The starting design was a 91-residue minibinder that lay against 2-amino-4-hydroxy-6-hydroxymethyldihydropteridine diphosphokinase, a folate-pathway enzyme, here from Cyanobacteriota. All structures and binding effects described below were predicted by computation, and none was measured in a laboratory.

Target sequence: MNKIQCAIALGSNLGNSLNILEKTIQIFNQLSEVHLKSYSHWYKNIPFGPPQPNYLNGCAILETYLVPDKLLETLLKIERQWGRVHQERWGPRTLDLDLLLYGDLILKTDTLQIPHPRMIQRGFVLIPLAEISPDWVHPLSKKKIVQLLDEVDCSGVSLYQPN

Starting binder sequence: ESKLSALSGEDLKMIIKVARLFNSSESSSREALARAAAELRRYREAASSSSSESDRKRRRRYAARILKLFAEAYRSGRRVTMRDFIDALQQ

A model of the two together, with the target as the first chain:
């Protein structure tokens, strides 16, 4: 079996977002099915659309033997630990995990698209991803992440500075 | 600025690209420094006539600090990270 590198976007805009994101990184580091290679700084992002709290966003690079569907299942399970717990007065969804890239795979099924279809328009994805993997080639556009970063609007994204 | 303002998206783009140039093994020392200087010129010049005077001054200050750190670390062989570049701007 060959290990594959994958890129994960993380976001949170409800609850104690920093704590949620940092605990999620700890979970990645503790799982046997994935190996955490790196993760970015956290960035504040003003979301587009209806008024809502600002996001904290970042990216992580994992290595895994899991096939894409099993990796997605693992990510959804982690989201449920934070975003769907009914103990928090009807379980607000406070963690988003998106599968961005899985090696150089191009995959489109009813439940999963790789590369993530909206990543190249999102400054809040491309900034943290370019921080940790600037030279990864996006398999549809054929551009490095750092090149995609040059083309995207990053207004509304800033470095998060705890304390 | 005296308070720790959040680095803007354009500041972050500049830092990421310069840090990549510093860590790239594909360029000679002279090429890496020249590319970093060019990137920093683009960053300064992107603060066009629509930008405030304080924003233009801030960009000039940031560019100078990044170039200084890049050149000093590169000449000495000292390793620096993206965090080091960020910290240089927040002092």
């Amino acid at each position: 079996m060959n290990k594959i590198q994958c890129a994960i976007a993380l976001g949170s805009n409800l609850g104690n977002s920093l704590n949620i994101l940092e605990k999620t990184i700890q979970i990645f580091n503790q799982l046997s099915e994935v190996h955490l290679k790196s993760y970015s700084h956290w960035y504040k992002n003003i979301p587009f659309g209806p008024p809502q709290p600002n996001y904290l966003n970042g990216c992580a690079i994992l290595e895994t033997y899991l096939v894409p569907d099993k990796l997605l299942e693992t990510l959804l399970k982690i989201e449920r630990q934070w975003g769907r717990v009914h103990q928090e007065r009807w379980g607000p969804r406070t963690l988003d995990l998106d599968l961005l890239l899985y090696g150089d795979l191009i995959l489109k099924t009813d439940t999963l698209q790789i590369p993530h279809p909206r990543m190249i328009q999102r400054g809040f994805v491309l900034i943290p991803l370019a921080e940790i993997s600037p030279d990864w080639v996006h398999p549809l556009s054929k551009k490095k992440i750092v090149q995609l970063l040059d083309e995207v609007d990053c207004s509304g994204v800033s470095l998060y500075q705890p304390n | 600025e005296s308070k720790l303002s959040a680095l803007s998206g354009e500041d972050l783009k500049m830092i990421i690209k310069v840090a990549r140039l510093f860590n790239s093994s594909e360029s000679s020392s002279r090429e890496a420094l020249a590319r970093a200087a060019a990137e920093l010129r683009r960053y300064r010049e992107a603060a066009s006539s629509s930008s405030s005077e304080s924003d233009r001054k801030r960009r000039r200050r940031y560019a100078a600090r990044i170039l200084k750190l890049f050149a000093e670390a590169y000449r000495s062989g000292r390793r620096v990270t993206m965090r080091d570049f960020i910290d240089a701007l927040q002092q």

The binder's first helix and the loop before it made most of the contacts. Its Leu7 and Gly9 formed backbone hydrogen bonds with a target strand, at Leu159 and Val157 respectively. Further along the helix, Leu12 and Ile16 rested on a largely nonpolar patch around the target's Ile127, while Lys13 reached the target backbone and Lys17 and Arg20 formed salt bridges with the target's Asp150 and Asp135. From the binder's fourth helix, Met82, Arg83 and Ile86 met the target's Glu131, His41 and Leu159, in that order. Each mutation was made in the running best, initially this design, and compared with it.

The first round changed the binder's Ala6 to Asn, at a loop position that only grazed the target's Gln161. In a word, the predicted effect was neutral. Asn6 found no lasting partner on the target, so its amide apparently added nothing, and the alanine was retained.

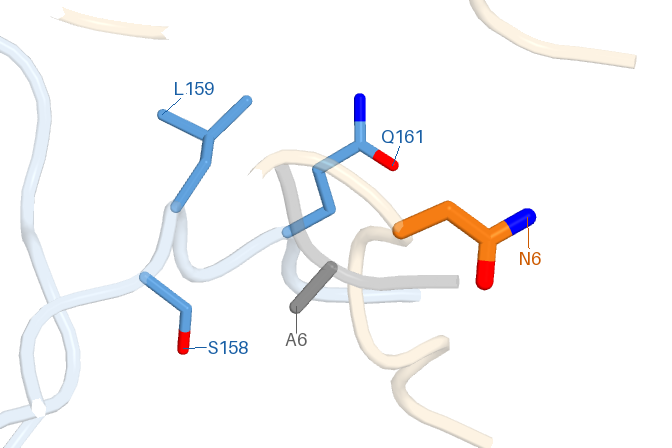
Ala6 to Asn near the target's Ser158, Leu159 and Gln161, with the old side chain in gray, the new one in orange and target residues in blue. In every panel, a dashed line is a polar contact in that particular model; the discussion ignores those that don't recur across predictions.

Round two changed the binder's Leu7 to Arg. This loop leucine lay against the target's Leu159 and shared a backbone hydrogen bond with it. The calculations indicated that the mutation disfavored complex formation. Arg7 held no stable contact, the binder shifted, and its Leu12 and Arg83 lost, respectively, the packing on Leu159 and a hydrogen bond to His41. A flexible, charged side chain was probably a poor partner for the target's leucine. Leu7 stayed.

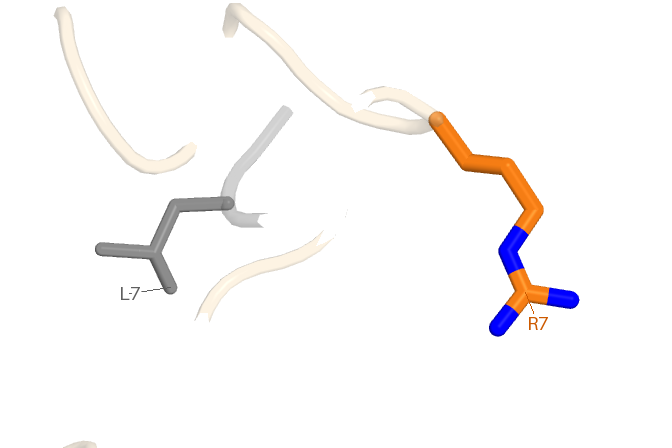
Leu7 to Arg, with the old binder laid onto the new pose and no target residue close enough to be drawn.

Round three changed the binder's Lys13 to Phe. From the first helix, the lysine hydrogen-bonded to the backbone of the target's Leu149 and Val152 and leaned on Leu149 and Cys154. Set against the running best, the variant was computed to be far worse. No reliable bound arrangement emerged, so its contacts could not be read. Phenylalanine cannot donate side-chain hydrogen bonds to backbone carbonyls, and its rigid ring may also have fitted badly where a slender chain had passed. The mutation was dropped.

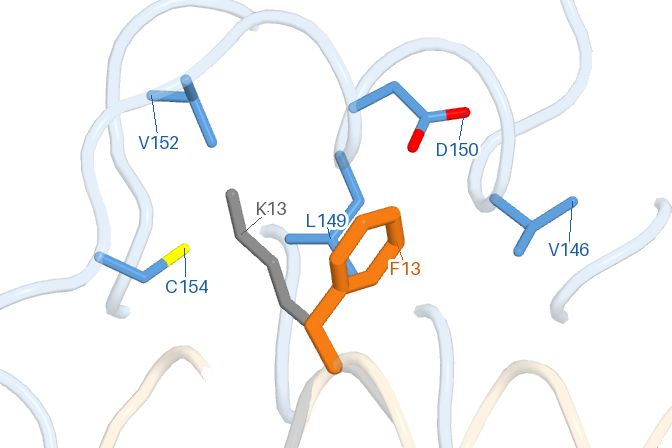
Lys13 to Phe beside the target's Val146, Leu149, Asp150, Val152 and Cys154.

In round four, the binder's Leu12 went to Ser. The leucine, also in the first helix, nestled among the target's Tyr43, Ile127, Ser158 and Leu159. As a result of the mutation, predicted affinity was lost. Ser12 merely brushed Tyr43, Ile127 and Leu159. Elsewhere, the binder's Ile16 gained contact with Glu131, and Met82 replaced Arg83 against His41. A small, polar side chain presumably left the nonpolar patch poorly covered, which these adjustments did not offset. The leucine was kept.

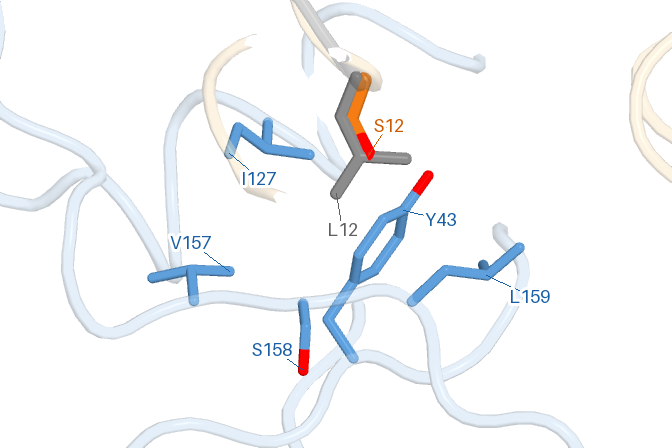
Leu12 to Ser among the target's Tyr43, Ile127, Val157, Ser158 and Leu159.

Round five changed the binder's Ser5 to Gly, in the opening loop, where the serine made only glancing contact with the target's Gln161. With this mutation, the binder was expected to bind about equally well. Gly5 had no persistent contact, suggesting that the serine had contributed little. The running best stood.

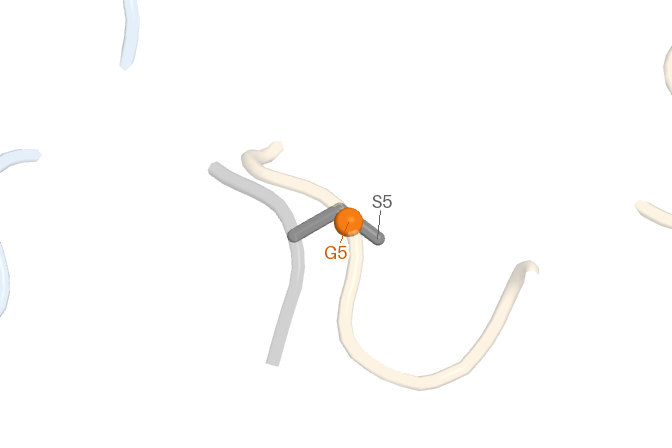
Ser5 to Gly, with no target residue near enough to be drawn.

Round six changed the binder's Gly9 to Lys. Near the start of the first helix, the glycine formed a backbone hydrogen bond with the target's Val157. The variant was predicted to bind far less tightly than the running best, and it could not be placed on the target with confidence. Glycine lets two backbones approach closely, and there was probably no room here for a side chain. Gly9 remained.

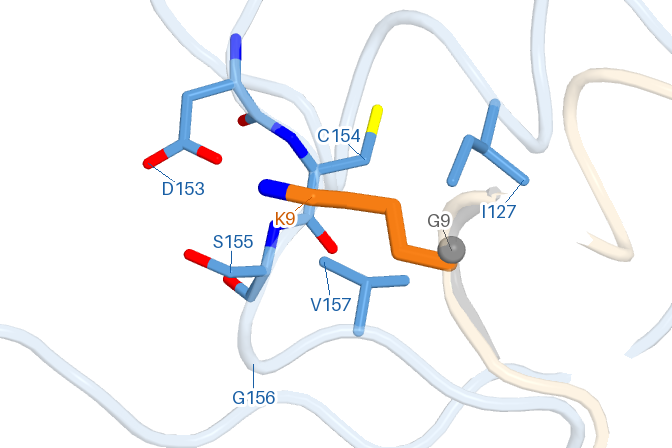
Gly9 to Lys, with the variant laid onto the earlier pose near the target's Ile127, Asp153, Cys154, Ser155, Gly156 and Val157.

Round seven took the binder's Gln90 to Met, in the terminal loop, where the glutamine skimmed the target's Leu159 and Gln161. The computed outcome could be summed up as neutral. Met90 settled on no target residue. The binder's Arg83 also lost its hydrogen bond and packing with His41, a sign that this pairing mattered little. The mutation was not carried forward.

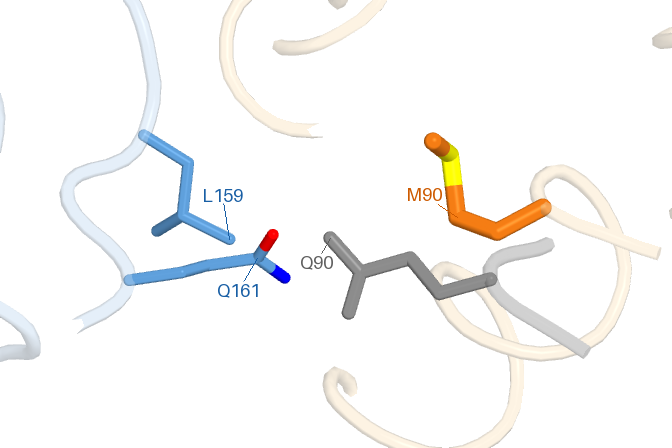
Gln90 to Met near the target's Leu159 and Gln161.

Round eight changed the binder's Leu7 to Met, again replacing the residue that met the target's Leu159 through both side chain and backbone. According to the calculations, this made complex formation less favorable. Met7 still lay against Leu159, but the backbone hydrogen bond was gone, as were the binder's Leu12 contact with Leu159 and its Arg83 hydrogen bond to His41. Nonpolar character alone was apparently insufficient: a flexible, unbranched chain may have held the loop less well against the strand. Leu7 was retained.

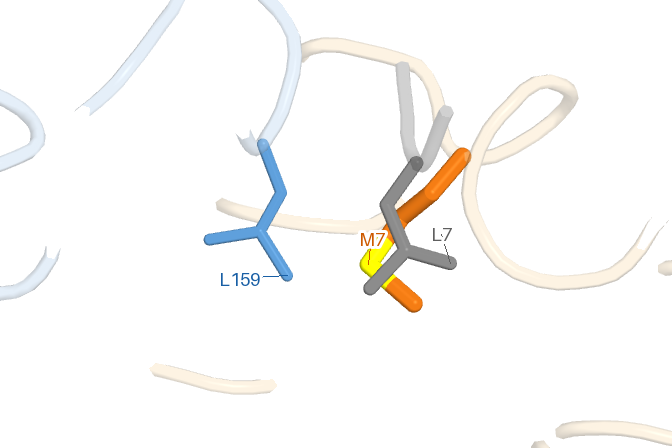
Leu7 to Met beside the target's Leu159.

In round nine, the binder's Lys13 went to Arg. The lysine was still hydrogen-bonded to the backbone of the target's Leu149 and Val152, with its chain against Leu149 and Cys154. In the computed comparison, the variant came out better. Arg13 kept those hydrogen bonds and added one to the backbone of Asp150, while packing on Leu149 but no longer on Cys154. The binder's Met82 again displaced Arg83 at His41. The broad guanidinium group probably suited the cluster of carbonyls better than lysine's amine did, whereas phenylalanine had offered them no donor at all. This variant became the running best.

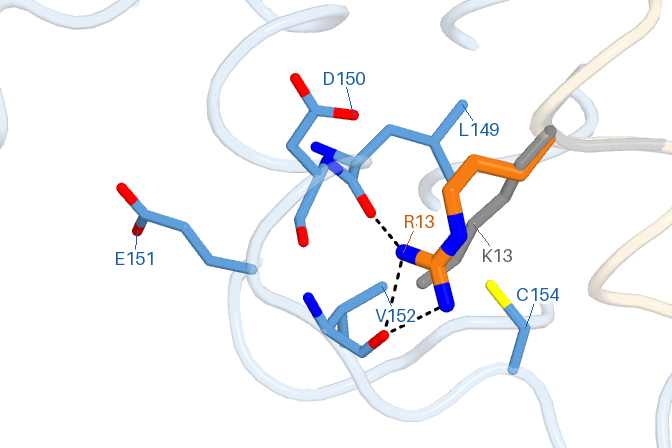
Lys13 to Arg beside the target's Leu149, Asp150, Glu151, Val152 and Cys154.

Round ten changed the binder's Leu7 to Ile, where the leucine continued to pack against the target's Leu159 and bond to its backbone. Predicted affinity was neither gained nor lost. Ile7 preserved both interactions, unlike arginine or methionine, which suggested that a branched, nonpolar side chain was what the position needed. With no advantage to the exchange, leucine stayed.

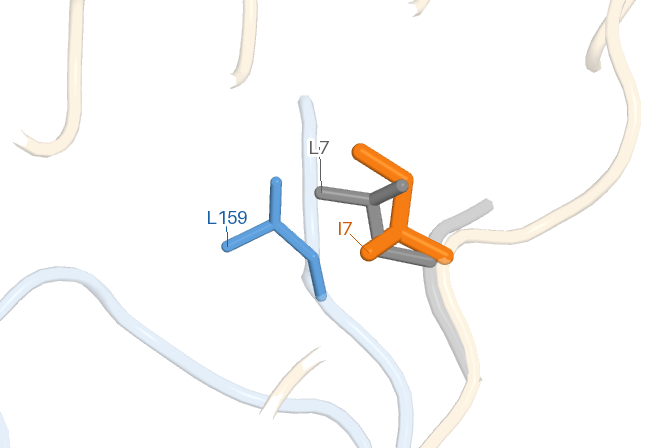
Leu7 to Ile beside the target's Leu159.

Round eleven changed the binder's Gln90 to Asn. In the running best, this glutamine now formed a hydrogen bond with the target's Gln161. Once mutated, the binder was expected to bind about as well as before. The shorter Asn90 only just reached Gln161, and the hydrogen bond disappeared. An exposed bond at a chain end, competing with water, was probably worth little. Gln90 was left in place.

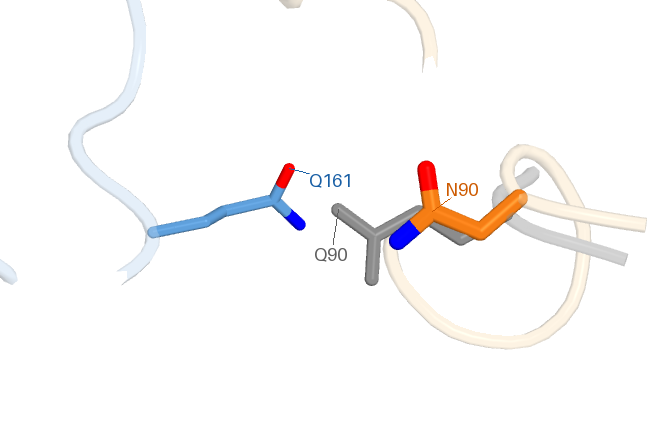
Gln90 to Asn near the target's Gln161.

Round twelve changed the binder's Gly9 to Ala, at the backbone hydrogen bond to the target's Val157. This variant was modelled as binding far less tightly than the running best. Ala9 pressed on Cys154, and the bond to Val157 was lost. The binder's Leu7 gave up both its hydrogen bond and its packing with Leu159, and Arg13 lost its bond to Asp150. Even a methyl group seemed enough to wedge the backbones apart, consistent with the lysine result. Glycine was kept.

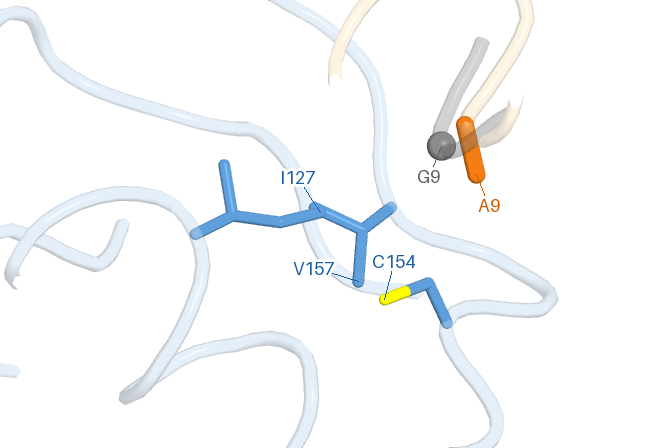
Gly9 to Ala near the target's Ile127, Cys154 and Val157.

In round thirteen, the binder's Ile16 went to Val. In the running best, this first-helix isoleucine touched the target's Ile127, Ala130, Glu131 and Leu149. In a word, the prediction was worse. Val16 retained Ala130 and Leu149 but fell short of Ile127 and Glu131, and the binder's Arg13 lost its hydrogen bond to Asp150. Removing a single carbon probably left the patch underfilled. Ile16 remained.

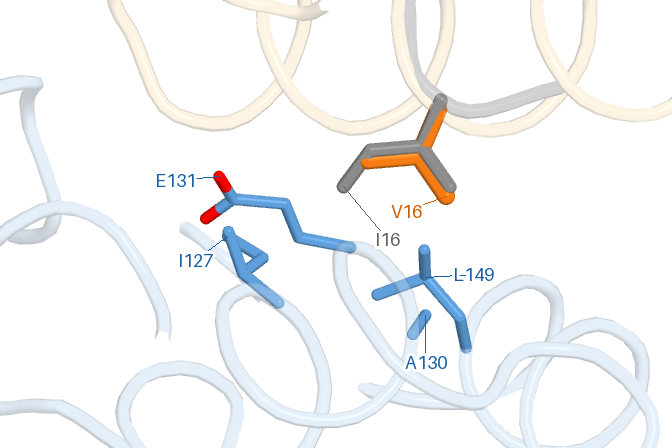
Ile16 to Val among the target's Ile127, Ala130, Glu131 and Leu149.

Round fourteen changed the binder's Arg20 to Tyr. Further along the first helix, the arginine lay on the target's Pro134 and Val146 and formed a salt bridge with Asp135, but also sat near the positively charged Lys144. The calculations indicated that the mutation favored complex formation. Tyr20 packed against Pro134, Asp135 and Val146 and hydrogen-bonded to both Asp135 and Lys144, while the binder's Arg13 gained contact with Cys154. The ring likely suited the nonpolar surface, and the neutral hydroxyl, able to donate and accept, could serve neighbors of opposite charge without repelling either. The variant became the running best.

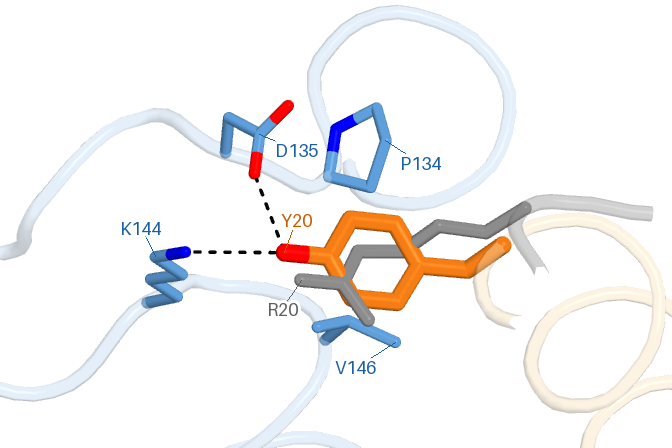
Arg20 to Tyr among the target's Pro134, Asp135, Lys144 and Val146.

Round fifteen tried the binder's Leu7 to Ile with Tyr20 now present, the leucine still holding the target's Leu159 by packing and a backbone hydrogen bond. Beside the running best, the variant was computed to be about equivalent. Ile7 again kept both interactions, supporting the view that either branched side chain would serve. Leu7 was retained.

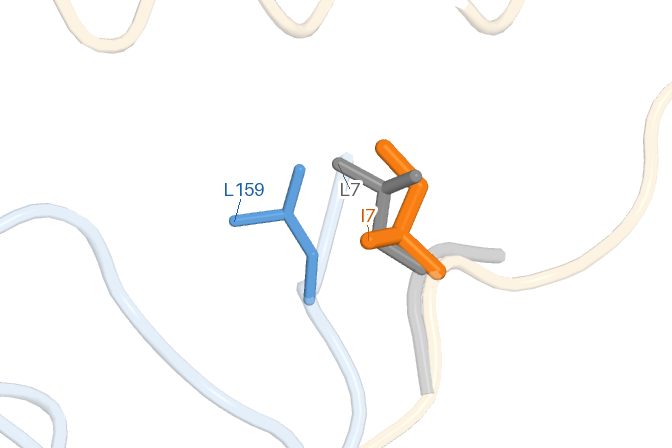
Leu7 to Ile in the Tyr20 design, beside the target's Leu159.

The best design overall carried Lys13 to Arg and Arg20 to Tyr. It was predicted to bind far better than the starting design, with a confidently modelled interface. In that model, Arg13 bonded to the backbone of the target's Leu149 and Val152, but the bond to Asp150 seen earlier was absent, so its advantage over lysine could not be assigned firmly to that bond.

Final binder sequence: ESKLSALSGEDLRMIIKVAYLFNSSESSSREALARAAAELRRYREAASSSSSESDRKRRRRYAARILKLFAEAYRSGRRVTMRDFIDALQQ

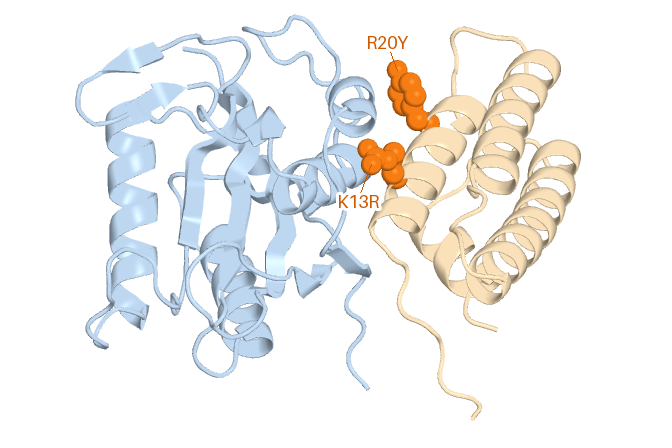
The whole final complex, with the target in pale blue, the binder in pale orange and the side chains that differ from the start as orange spheres.

For this target, the predictions favored a binder that approached the Val157 to Leu159 strand closely, with glycine at binder position 9 and leucine or isoleucine at 7. They favored full-sized nonpolar side chains, leucine at 12 and isoleucine at 16, over the patch around the target's Ile127. Arginine was preferred at 13, facing the backbone carbonyls of the target's Leu149 and Val152, and tyrosine at 20, between its Asp135 and Lys144. The binder's Lys17, Met82 and Ile86 remained in contact but were never varied, while positions 5, 6 and 90 were indifferent to the mutations tried. The predictions argued against adding a side chain at 9, using a long, flexible one at 7, shrinking 12 or 16, and placing a ring with no hydrogen-bond donor at 13.